The target is a DUF4286 family protein from unclassified Dysgonomonas.

Target sequence: MFIYNTTFHIDDDILDDGLVFLKKVYIPQALVSGELYEARLSFIHHQHEESGSSFSLQFRTQSVEDLNNWAQTDGFILQQKMVELFGNKMTGFNTLLEEIDFYK

Starting nanobody, numbered sequentially along the chain: QVQLVESGGGLVQAGGSLRLSCAASGFTVSSKIMYWYRQAPGKEREWVAAISKDDSGTEYADSVKGRFTISRDNAKNTVYLQMNSLKPEDTAVYYCYVFVDDDYWGQGTQVTVSA

The two are predicted to dock like this:
């Protein structure tokens, strides 16, 4: 089981617009192919004063192959849309996680 | 107080064109990203186009890119969707959308493209 995490940083002046883009455009379109599923959007609470806000967007994926296919197609397109609408005021950092164990 | 009213829908043959309008009140269209969505019968509502605050940034769903153009007239507080080279699969109710303090949707305008 893999989790594809992107940490988004969104500048204050476009915060609402960036979140709307994630909820209404990015996530619905990212899920279309089925290569990514079970989206989870979380606010990242920071411990220090800083400008902007950070969010974690996580998807599950079954394999690195599925993630790579998505990244080269839907992922590339979604990145281009984000840059066109927000420029450098919204940026992302990607991390691939592999779930080792789940404890209840 | 926030209202969005779509107009300009209708019946058109494939290959034809329509221009949709979204008249806004209760906020200034130049202050927000404005969106067009559509919903075909029995399908989920899907994003079509977006325009940034400064008009220099526009984006489109892949299915309409190159055929549809989103624009705005700040003096009239109105957003447009120019739809060219229409296809039967473009048949849907088209909605204008904005987030101000909450989600706001217009009532929708029907576009029907006959083969």
């Amino acid at each position: 089981m893999f989790i594809y995490n992107t940490t988004f940083h969104i500048d204050d002046d476009i915060l609402d617009d960036g979140l709307v883009f994630l909820k209404k455009v990015y996530i619905p379109q990212a899920l279309v192919s089925g290569e990514l599923y079970e989206a989870r959007l979380s606010f990242i609470h920071h411990q220090h004063e800083e400008s902007g806000s950070s969010f974690s967007l996580q998807f599950r994926t079954q394999s690195v192959e599925d993630l790579n296919n998505w990244a080269q197609t839907d992922g590339f397109i979604l990145q281009q849309k984000m840059v066109e609408l927000f420029g450098n005021k919204m940026t992302g950092f990607n991390t691939l996680l592999e779930e080792i164990d789940f404890y209840k | 107080q926030v209202q969005l009213v779509e107009s300009g829908g209708g019946l058109v043959q494939a290959g034809g064109s329509l221009r949709l309008s979204c008249a806004a009140s209760g906020f200034t269209v130049s202050s927000k990203i404005m969106y067009w969505y559509r919903q075909a019968p029995g399908k989920e509502r899907e994003w079509v186009a977006a325009i940034s605050k400064d008009d220099s940034g526009t984006e489109y769903a892949d299915s309409v890119k190159g055929r549809f153009t989103i624009s705005r007239d700040n003096a009239k507080n109105t957003v447009y969707l120019q739809m060219n080279s229409l296809k039967p699969e473009d048949t849907a109710v088209y909605y204008c959308y904005v987030f101000v303090d909450d989600d706001y949707w217009g009532q929708g305008t029907q576009v029907t493209v006959s083969a």

All structures and binding outcomes here come from computation, and none has been measured.

## Variant 1: Y35N, S52R and Y97W

The first variant combines Y35N in CDR1, S52R in CDR2 and Y97W in CDR3, and the predicted call is reduced binding. Neither it nor the starting design settles into a reliable pose, so no contacts explain the drop. The starting design remains the reference for the next edits.

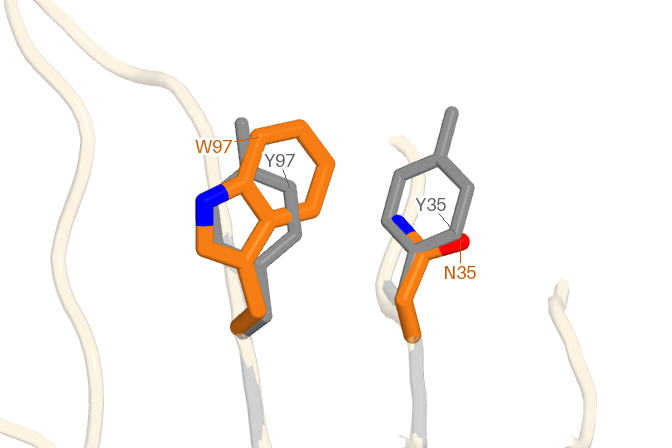
Y35N and Y97W with the old binder laid onto the new pose, old side chains gray and new ones orange; target residues, blue in close-ups, are too distant to draw. Only one of the repeated predictions is pictured each time, with dashes for its possible hydrogen bonds; the text follows the consensus of the predictions, so the two can differ.

## Variant 2: Y35L, S52T and K53Q

Y35L in CDR1 is evaluated with S52T and K53Q in CDR2, and the prediction is strongly favorable. A defined pose appears: L35 grazes target V20, K24 and V25, T52 rests against target L85 and F86, and Q53 hydrogen-bonds to the backbone of target D13. Modest side chains plausibly suit this largely hydrophobic helical surface, though no edit can be credited alone. This variant becomes the reference.

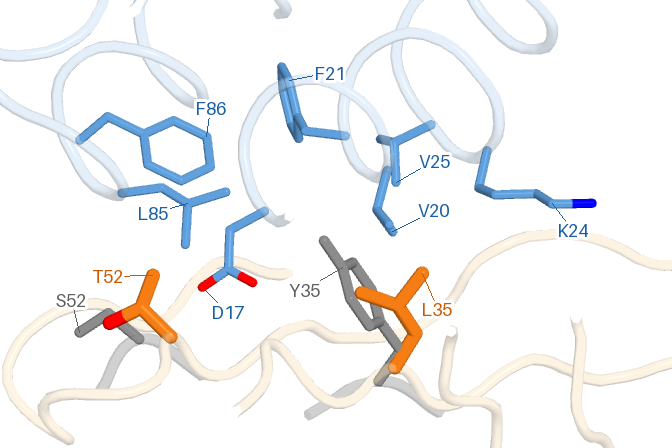
Y35L and S52T with target D17, V20, F21, K24, V25, L85 and F86.

## Variant 3: D54Y

Predicted binding under D54Y, in CDR2, is severely impaired. D54 has no stable contact with the target, yet with tyrosine in its place the complex can no longer be placed reliably. The contacts offer no explanation, and the reference keeps D54.

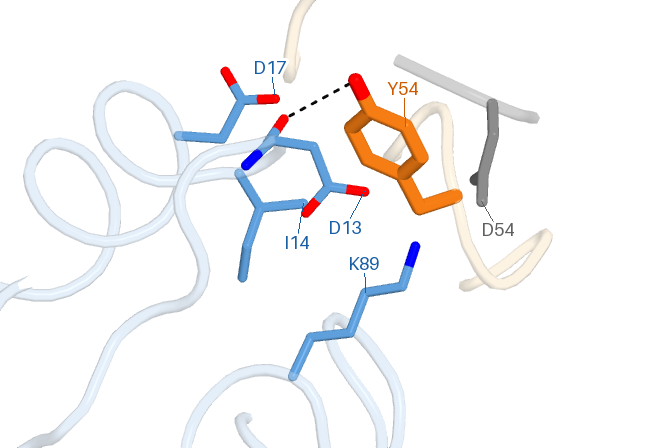
D54Y with target D13, I14, D17 and K89.

## Variant 4: Q53E

Q53E is expected to leave binding about as it is. The hydrogen bond from Q53 to the backbone of target D13 gives way to a carboxylate near target D17. Both changes look unfavorable, so the position may be flexible or exposed enough to absorb them. Q53 stays.

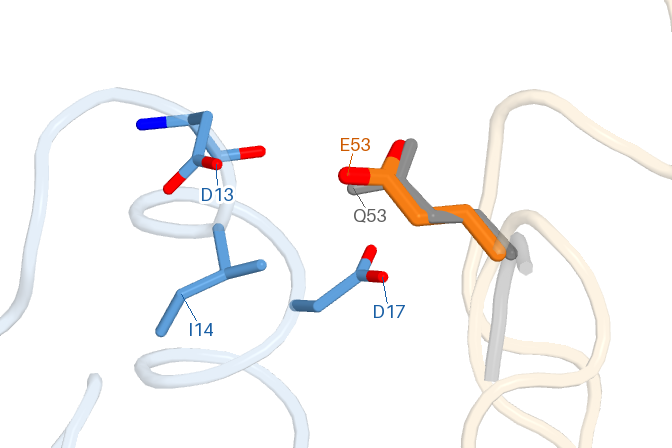
Q53E with target D13, I14 and D17.

## Variant 5: E59K

For E59K, in CDR2, the predicted consequence is a large loss of binding. E59 lies against target K81, E84 and L85, forming a salt bridge with K81 despite the nearby negative charge of E84. Lysine leaves no dependable pose, which suggests that pairing with K81 matters more than relieving repulsion from E84. E59 is retained.

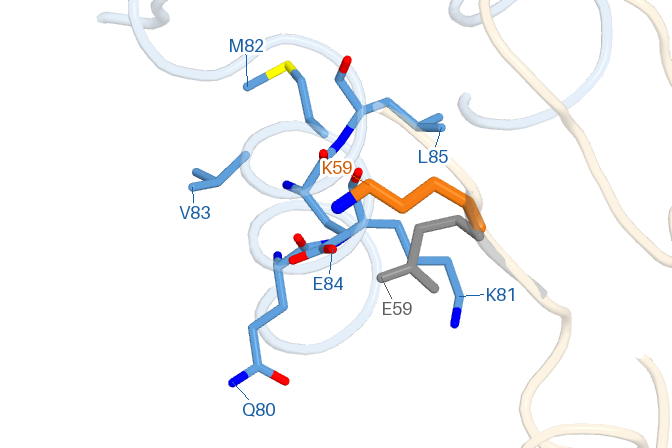
E59K laid onto the earlier design's pose, with target Q80, K81, M82, V83, E84 and L85.

## Variant 6: A50L

With A50L in CDR2, the predicted call is enhanced binding. Both residues contact target L85, but leucine offers more hydrophobic surface and probably fills the space better.

The surrounding interface also shifts. L35 settles against target V20, and the Q53 backbone hydrogen-bonds to target D17. Meanwhile T52 loosens from target L85, E59 from target E84, and F99 from target V20. L50 joins the reference.

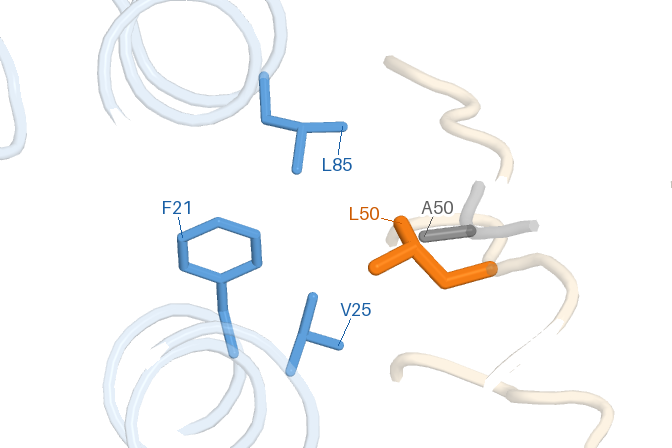
A50L with target F21, V25 and L85.

## Variant 7: L35F, L50H and T52Q

L35F, L50H and T52Q are evaluated together, and the prediction is strongly unfavorable. In the reference, L35 meets target V20, L50 meets target L85, and T52 skims target D17, L85 and F86. The variant has no reliable pose. Added bulk or polarity may spoil the fit, but the responsible edit is unknown, and none is kept.

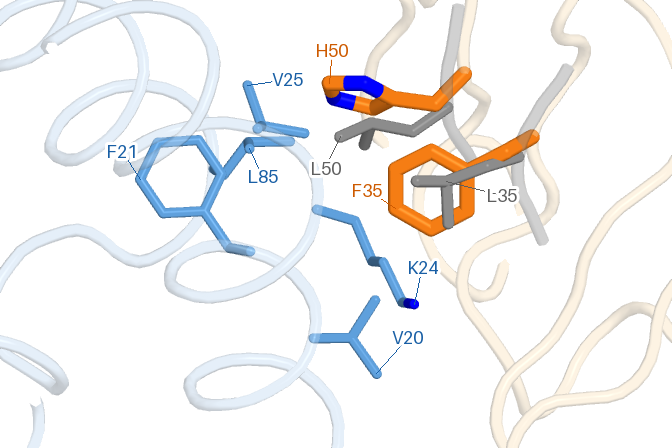
L35F and L50H with target V20, F21, K24, V25 and L85.

## Variant 8: T52E

Modelled binding under T52E is impaired. Threonine only brushes target D17, L85 and F86, whereas glutamate packs against L85 and brings its negative charge close to D17. Repulsion, or the longer side chain itself, may outweigh the extra packing. T52 stays.

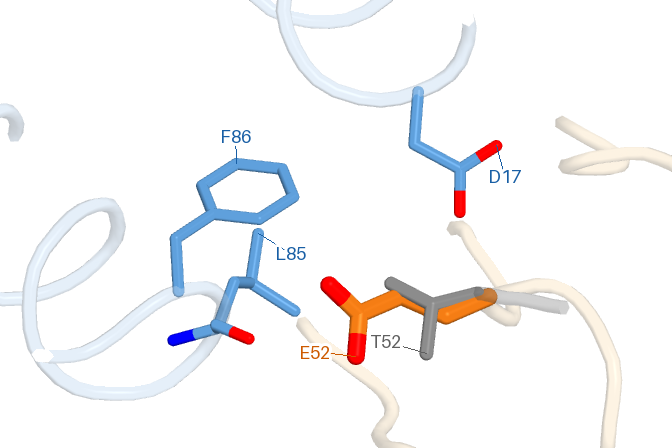
T52E with target D17, L85 and F86.

## Variant 9: I33L, E59D and Y97W

The combination of I33L in CDR1, E59D and Y97W is expected to weaken binding sharply. In the reference, I33 sits against target D17 and V20, with its backbone hydrogen-bonded to D17. E59 pairs with target K81, and Y97 lies against target K24.

Each edit preserves chemical class while changing shape or reach, yet no defined pose survives. At least one site probably needs a precise fit. All three edits are dropped.

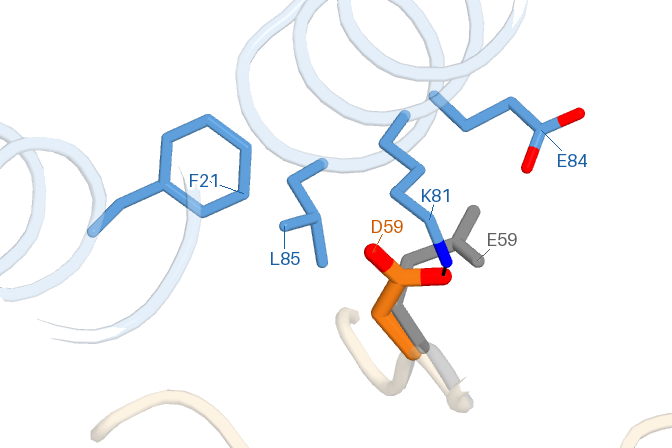
E59D with target F21, K81, E84 and L85.

## Variant 10: T52Q

For T52Q alone, the computed result is a loss of binding. Glutamine goes beyond threonine's light touch, packing against target L85 and hydrogen-bonding to its backbone. Binder Y37 also gains contact with target K24, but the Q53 backbone loses its bond to target D17.

Since neutral glutamine and charged glutamate both fare worse, length may be the shared problem. The reference keeps T52.

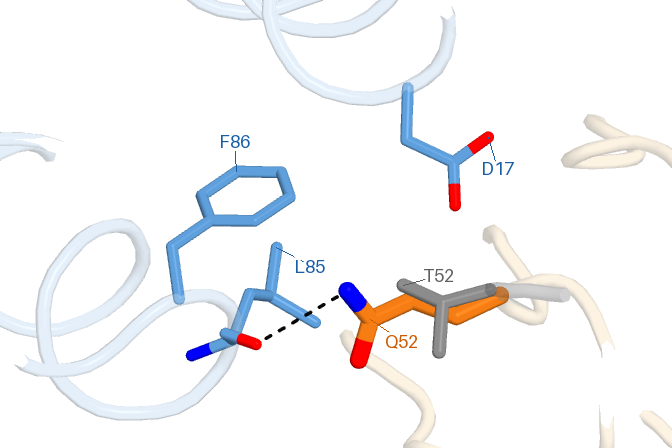
T52Q with target D17, L85 and F86.

## Variant 11: D54Y

D54Y is tried again, now alongside L50, and the predicted call is enhanced binding. Where aspartate has no lasting contact, tyrosine lies against target I14 and K89, and its backbone hydrogen-bonds to target D17. An aromatic ring suits both isoleucine and the aliphatic part of lysine.

T52 gains packing against target F86, while E59 contacts target E84 again and framework K65 forms a salt bridge with it. Binder K32 loses its salt bridge to target D16.

Only A50L separates this design from variant 3, so the benefit of tyrosine apparently depends on position 50, perhaps through how the binder is seated. Y54 enters the reference.

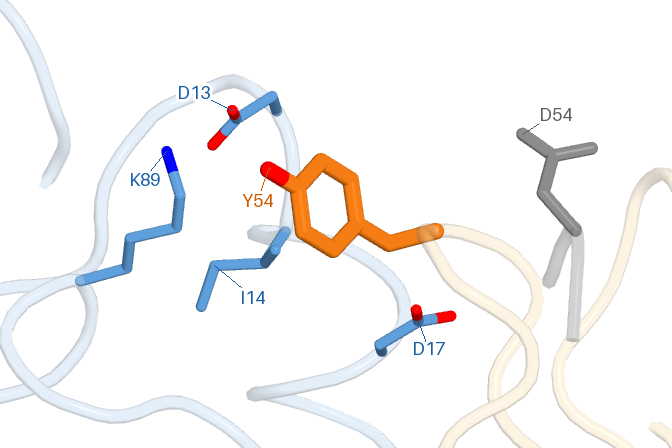
D54Y with the old binder laid onto the new pose, showing target D13, I14, D17 and K89.

## Variant 12: Y54G

Y54G is assessed next, and the prediction is unfavorable. Glycine loses the packing against target I14 and K89 as well as the backbone bond to target D17. A new hydrogen bond from Q53 to D17 apparently does not compensate. Y54 stays.

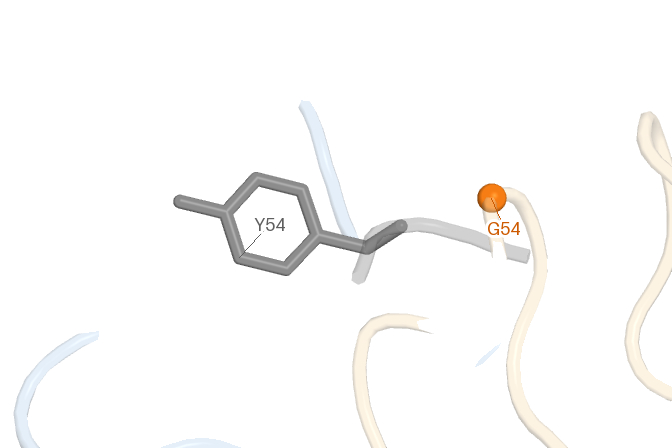
Y54G with the old binder laid onto the new pose and no target residue near enough to draw.

## Variant 13: T58R

Predicted binding under T58R, in CDR2, is essentially preserved. Threonine and arginine both just skim target L85, suggesting a peripheral position with room for a long, charged side chain. The reference keeps T58.

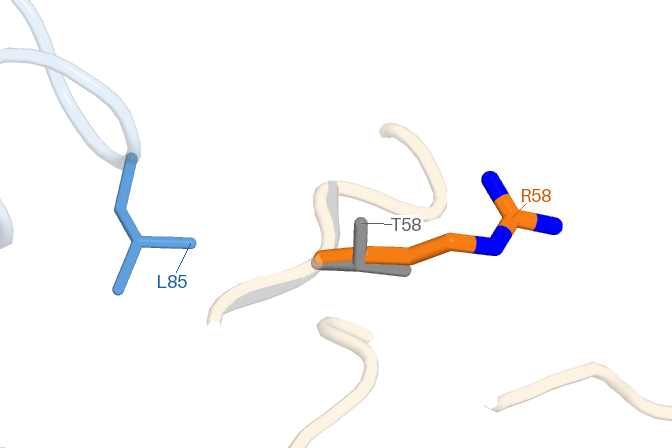
T58R with target L85.

## Variant 14: L35K

L35K is expected to weaken binding greatly. Leucine rests against target V20, and with lysine there is no longer a trustworthy pose. A positive charge is probably costly beside this hydrophobic patch, especially with target K24 nearby. L35 is retained.

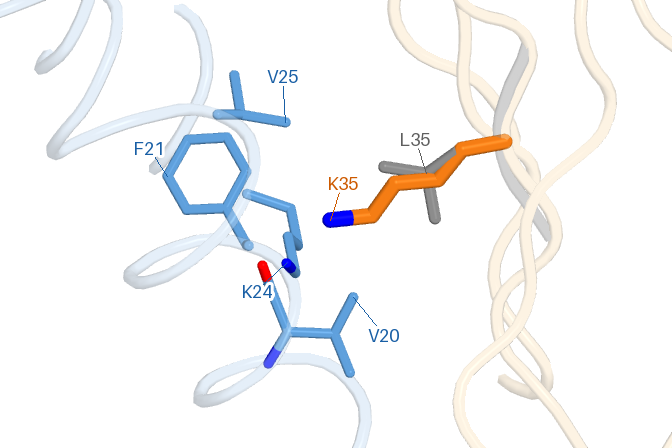
L35K laid onto the earlier design's pose, with target V20, F21, K24 and V25.

## Variant 15: D103H

For D103H, in CDR3, the predicted consequence is a large loss of binding. D103 forms a salt bridge with target K24, which a mostly neutral histidine cannot reproduce. The pose becomes unreliable, suggesting that this charge pair helps anchor the binder. D103 stays.

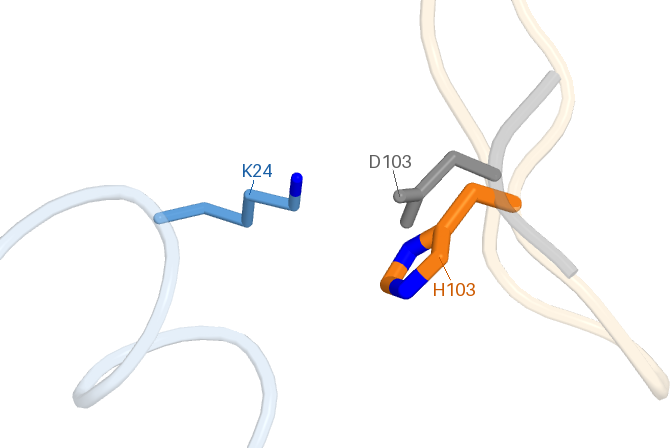
D103H with target K24.

## Variant 16: Y54N

With Y54N, the predicted call is reduced binding. Asparagine keeps none of tyrosine's contacts with target I14, K89 and D17. Q53 gains a hydrogen bond to D17, while T52 loosens from target F86. A small polar side chain seems no substitute for the ring, and Y54 is retained.

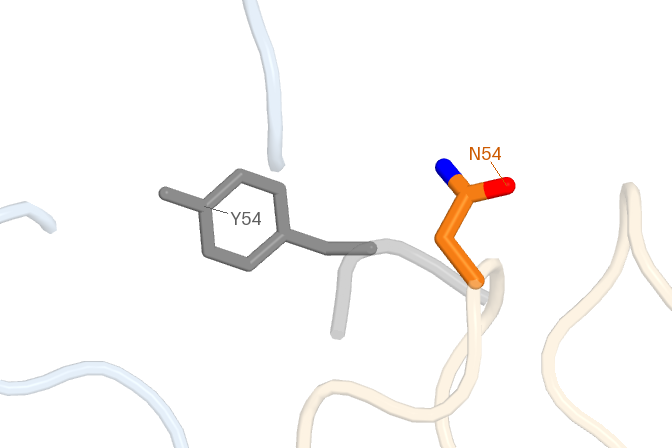
Y54N with the old binder laid onto the new pose and no target residue within drawing distance.

## Variant 17: L50Y

L50Y is evaluated, and the prediction is strongly unfavorable. Leucine fits against target L85, whereas tyrosine leaves the binder without a defined pose. Given leucine's advantage over alanine, this space seems to reward hydrophobic volume only up to a point, with a rigid, hydroxyl-bearing ring beyond it. L50 stays.

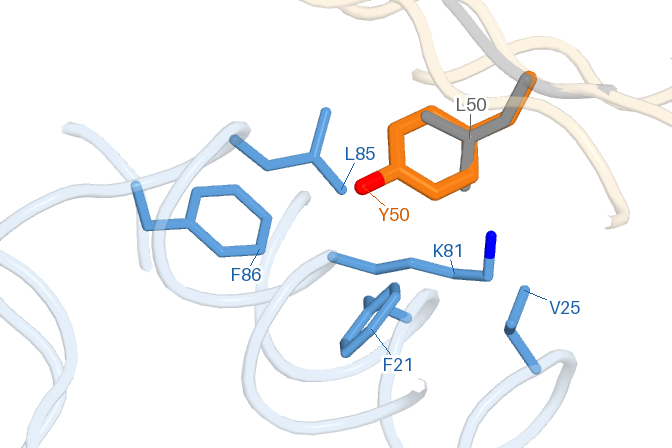
L50Y laid onto the earlier design's pose, with target F21, V25, K81, L85 and F86.

## Variant 18: Y54K

Modelled binding under Y54K is impaired. Despite the acidic target residues nearby, lysine finds no stable partner, and tyrosine's contacts with target I14, K89 and D17 disappear. As with asparagine, Q53 gains a bond to D17 and T52 loosens from target F86. Glycine, asparagine and lysine all fall short, which points to the missing ring as the common cause. Y54 remains.

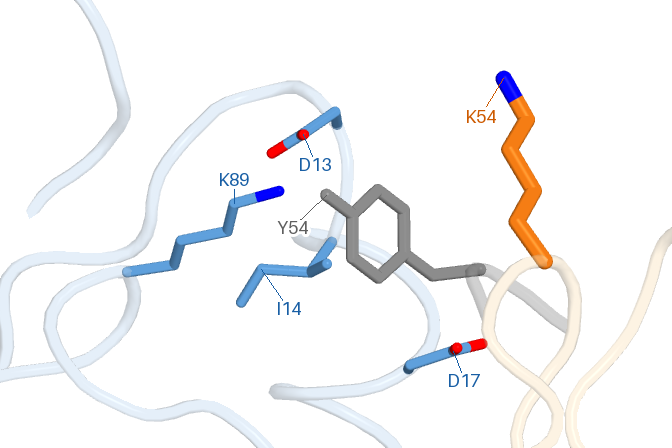
Y54K with target D13, I14, D17 and K89.

## Variant 19: I33V, L50V and Q53N

Together, I33V, L50V and Q53N are expected to weaken binding. Each shortens a side chain. V33 still packs against target D17 and V20, but V50 only grazes target L85, and N53 keeps the backbone bond to D17 while losing the packing. Thinner contact at 50 and 53 may explain the decline, though the edits are not tested separately. None is kept.

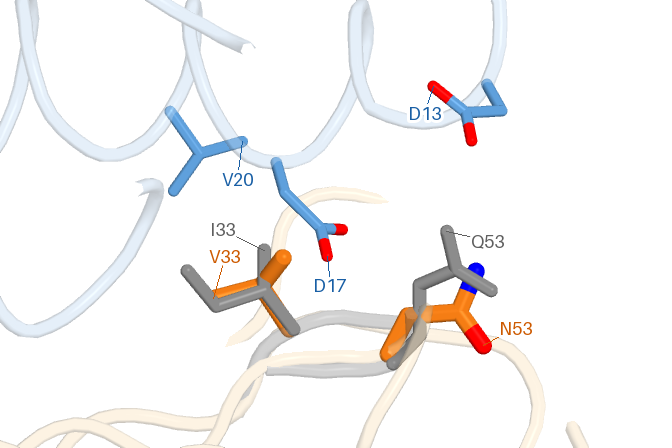
I33V and Q53N with target D13, D17 and V20.

## What the predictions favor

The best design is variant 11, carrying Y35L, A50L, S52T, K53Q and D54Y. It has a confidently modelled interface and is predicted to bind far better than the start.

Final sequence: QVQLVESGGGLVQAGGSLRLSCAASGFTVSSKIMLWYRQAPGKEREWVALITQYDSGTEYADSVKGRFTISRDNAKNTVYLQMNSLKPEDTAVYYCYVFVDDDYWGQGTQVTVSA

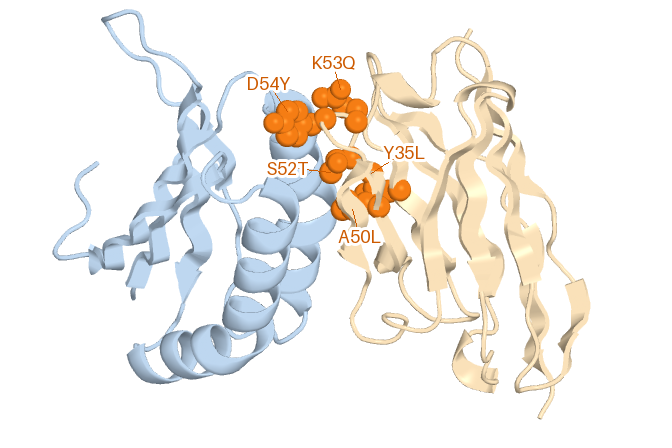
The final complex, with the target pale blue, the binder pale orange and side chains that differ from the start as orange spheres.

The predictions favor aliphatic side chains against the target's helices: binder I33 and L35 at target V20, and L50 at target L85. Compact T52 suits the space beside target F86. Aromatic Y54 covers target loop residues I14 and K89, but helps only in the design that already has L50. The backbones of Q53 and Y54 hydrogen-bond to target D17.

Two target lysines call for acidic partners, with binder D103 pairing with K24 and E59 with K81. Binder Y97 also packs against K24. The framework adds contacts that no edit tests: Y37 with the backbone of target K24, W47 with target V25 and K81, Y60 and D62 with K81, and K65 with target E84.

Binder positions 53 and 58 tolerate glutamate and arginine, respectively, with no predicted gain. The predictions argue against lysine at 35, tyrosine at 50, longer polar side chains at 52, giving up the ring at 54 once L50 is present, and removing the negative charge at 59 or 103.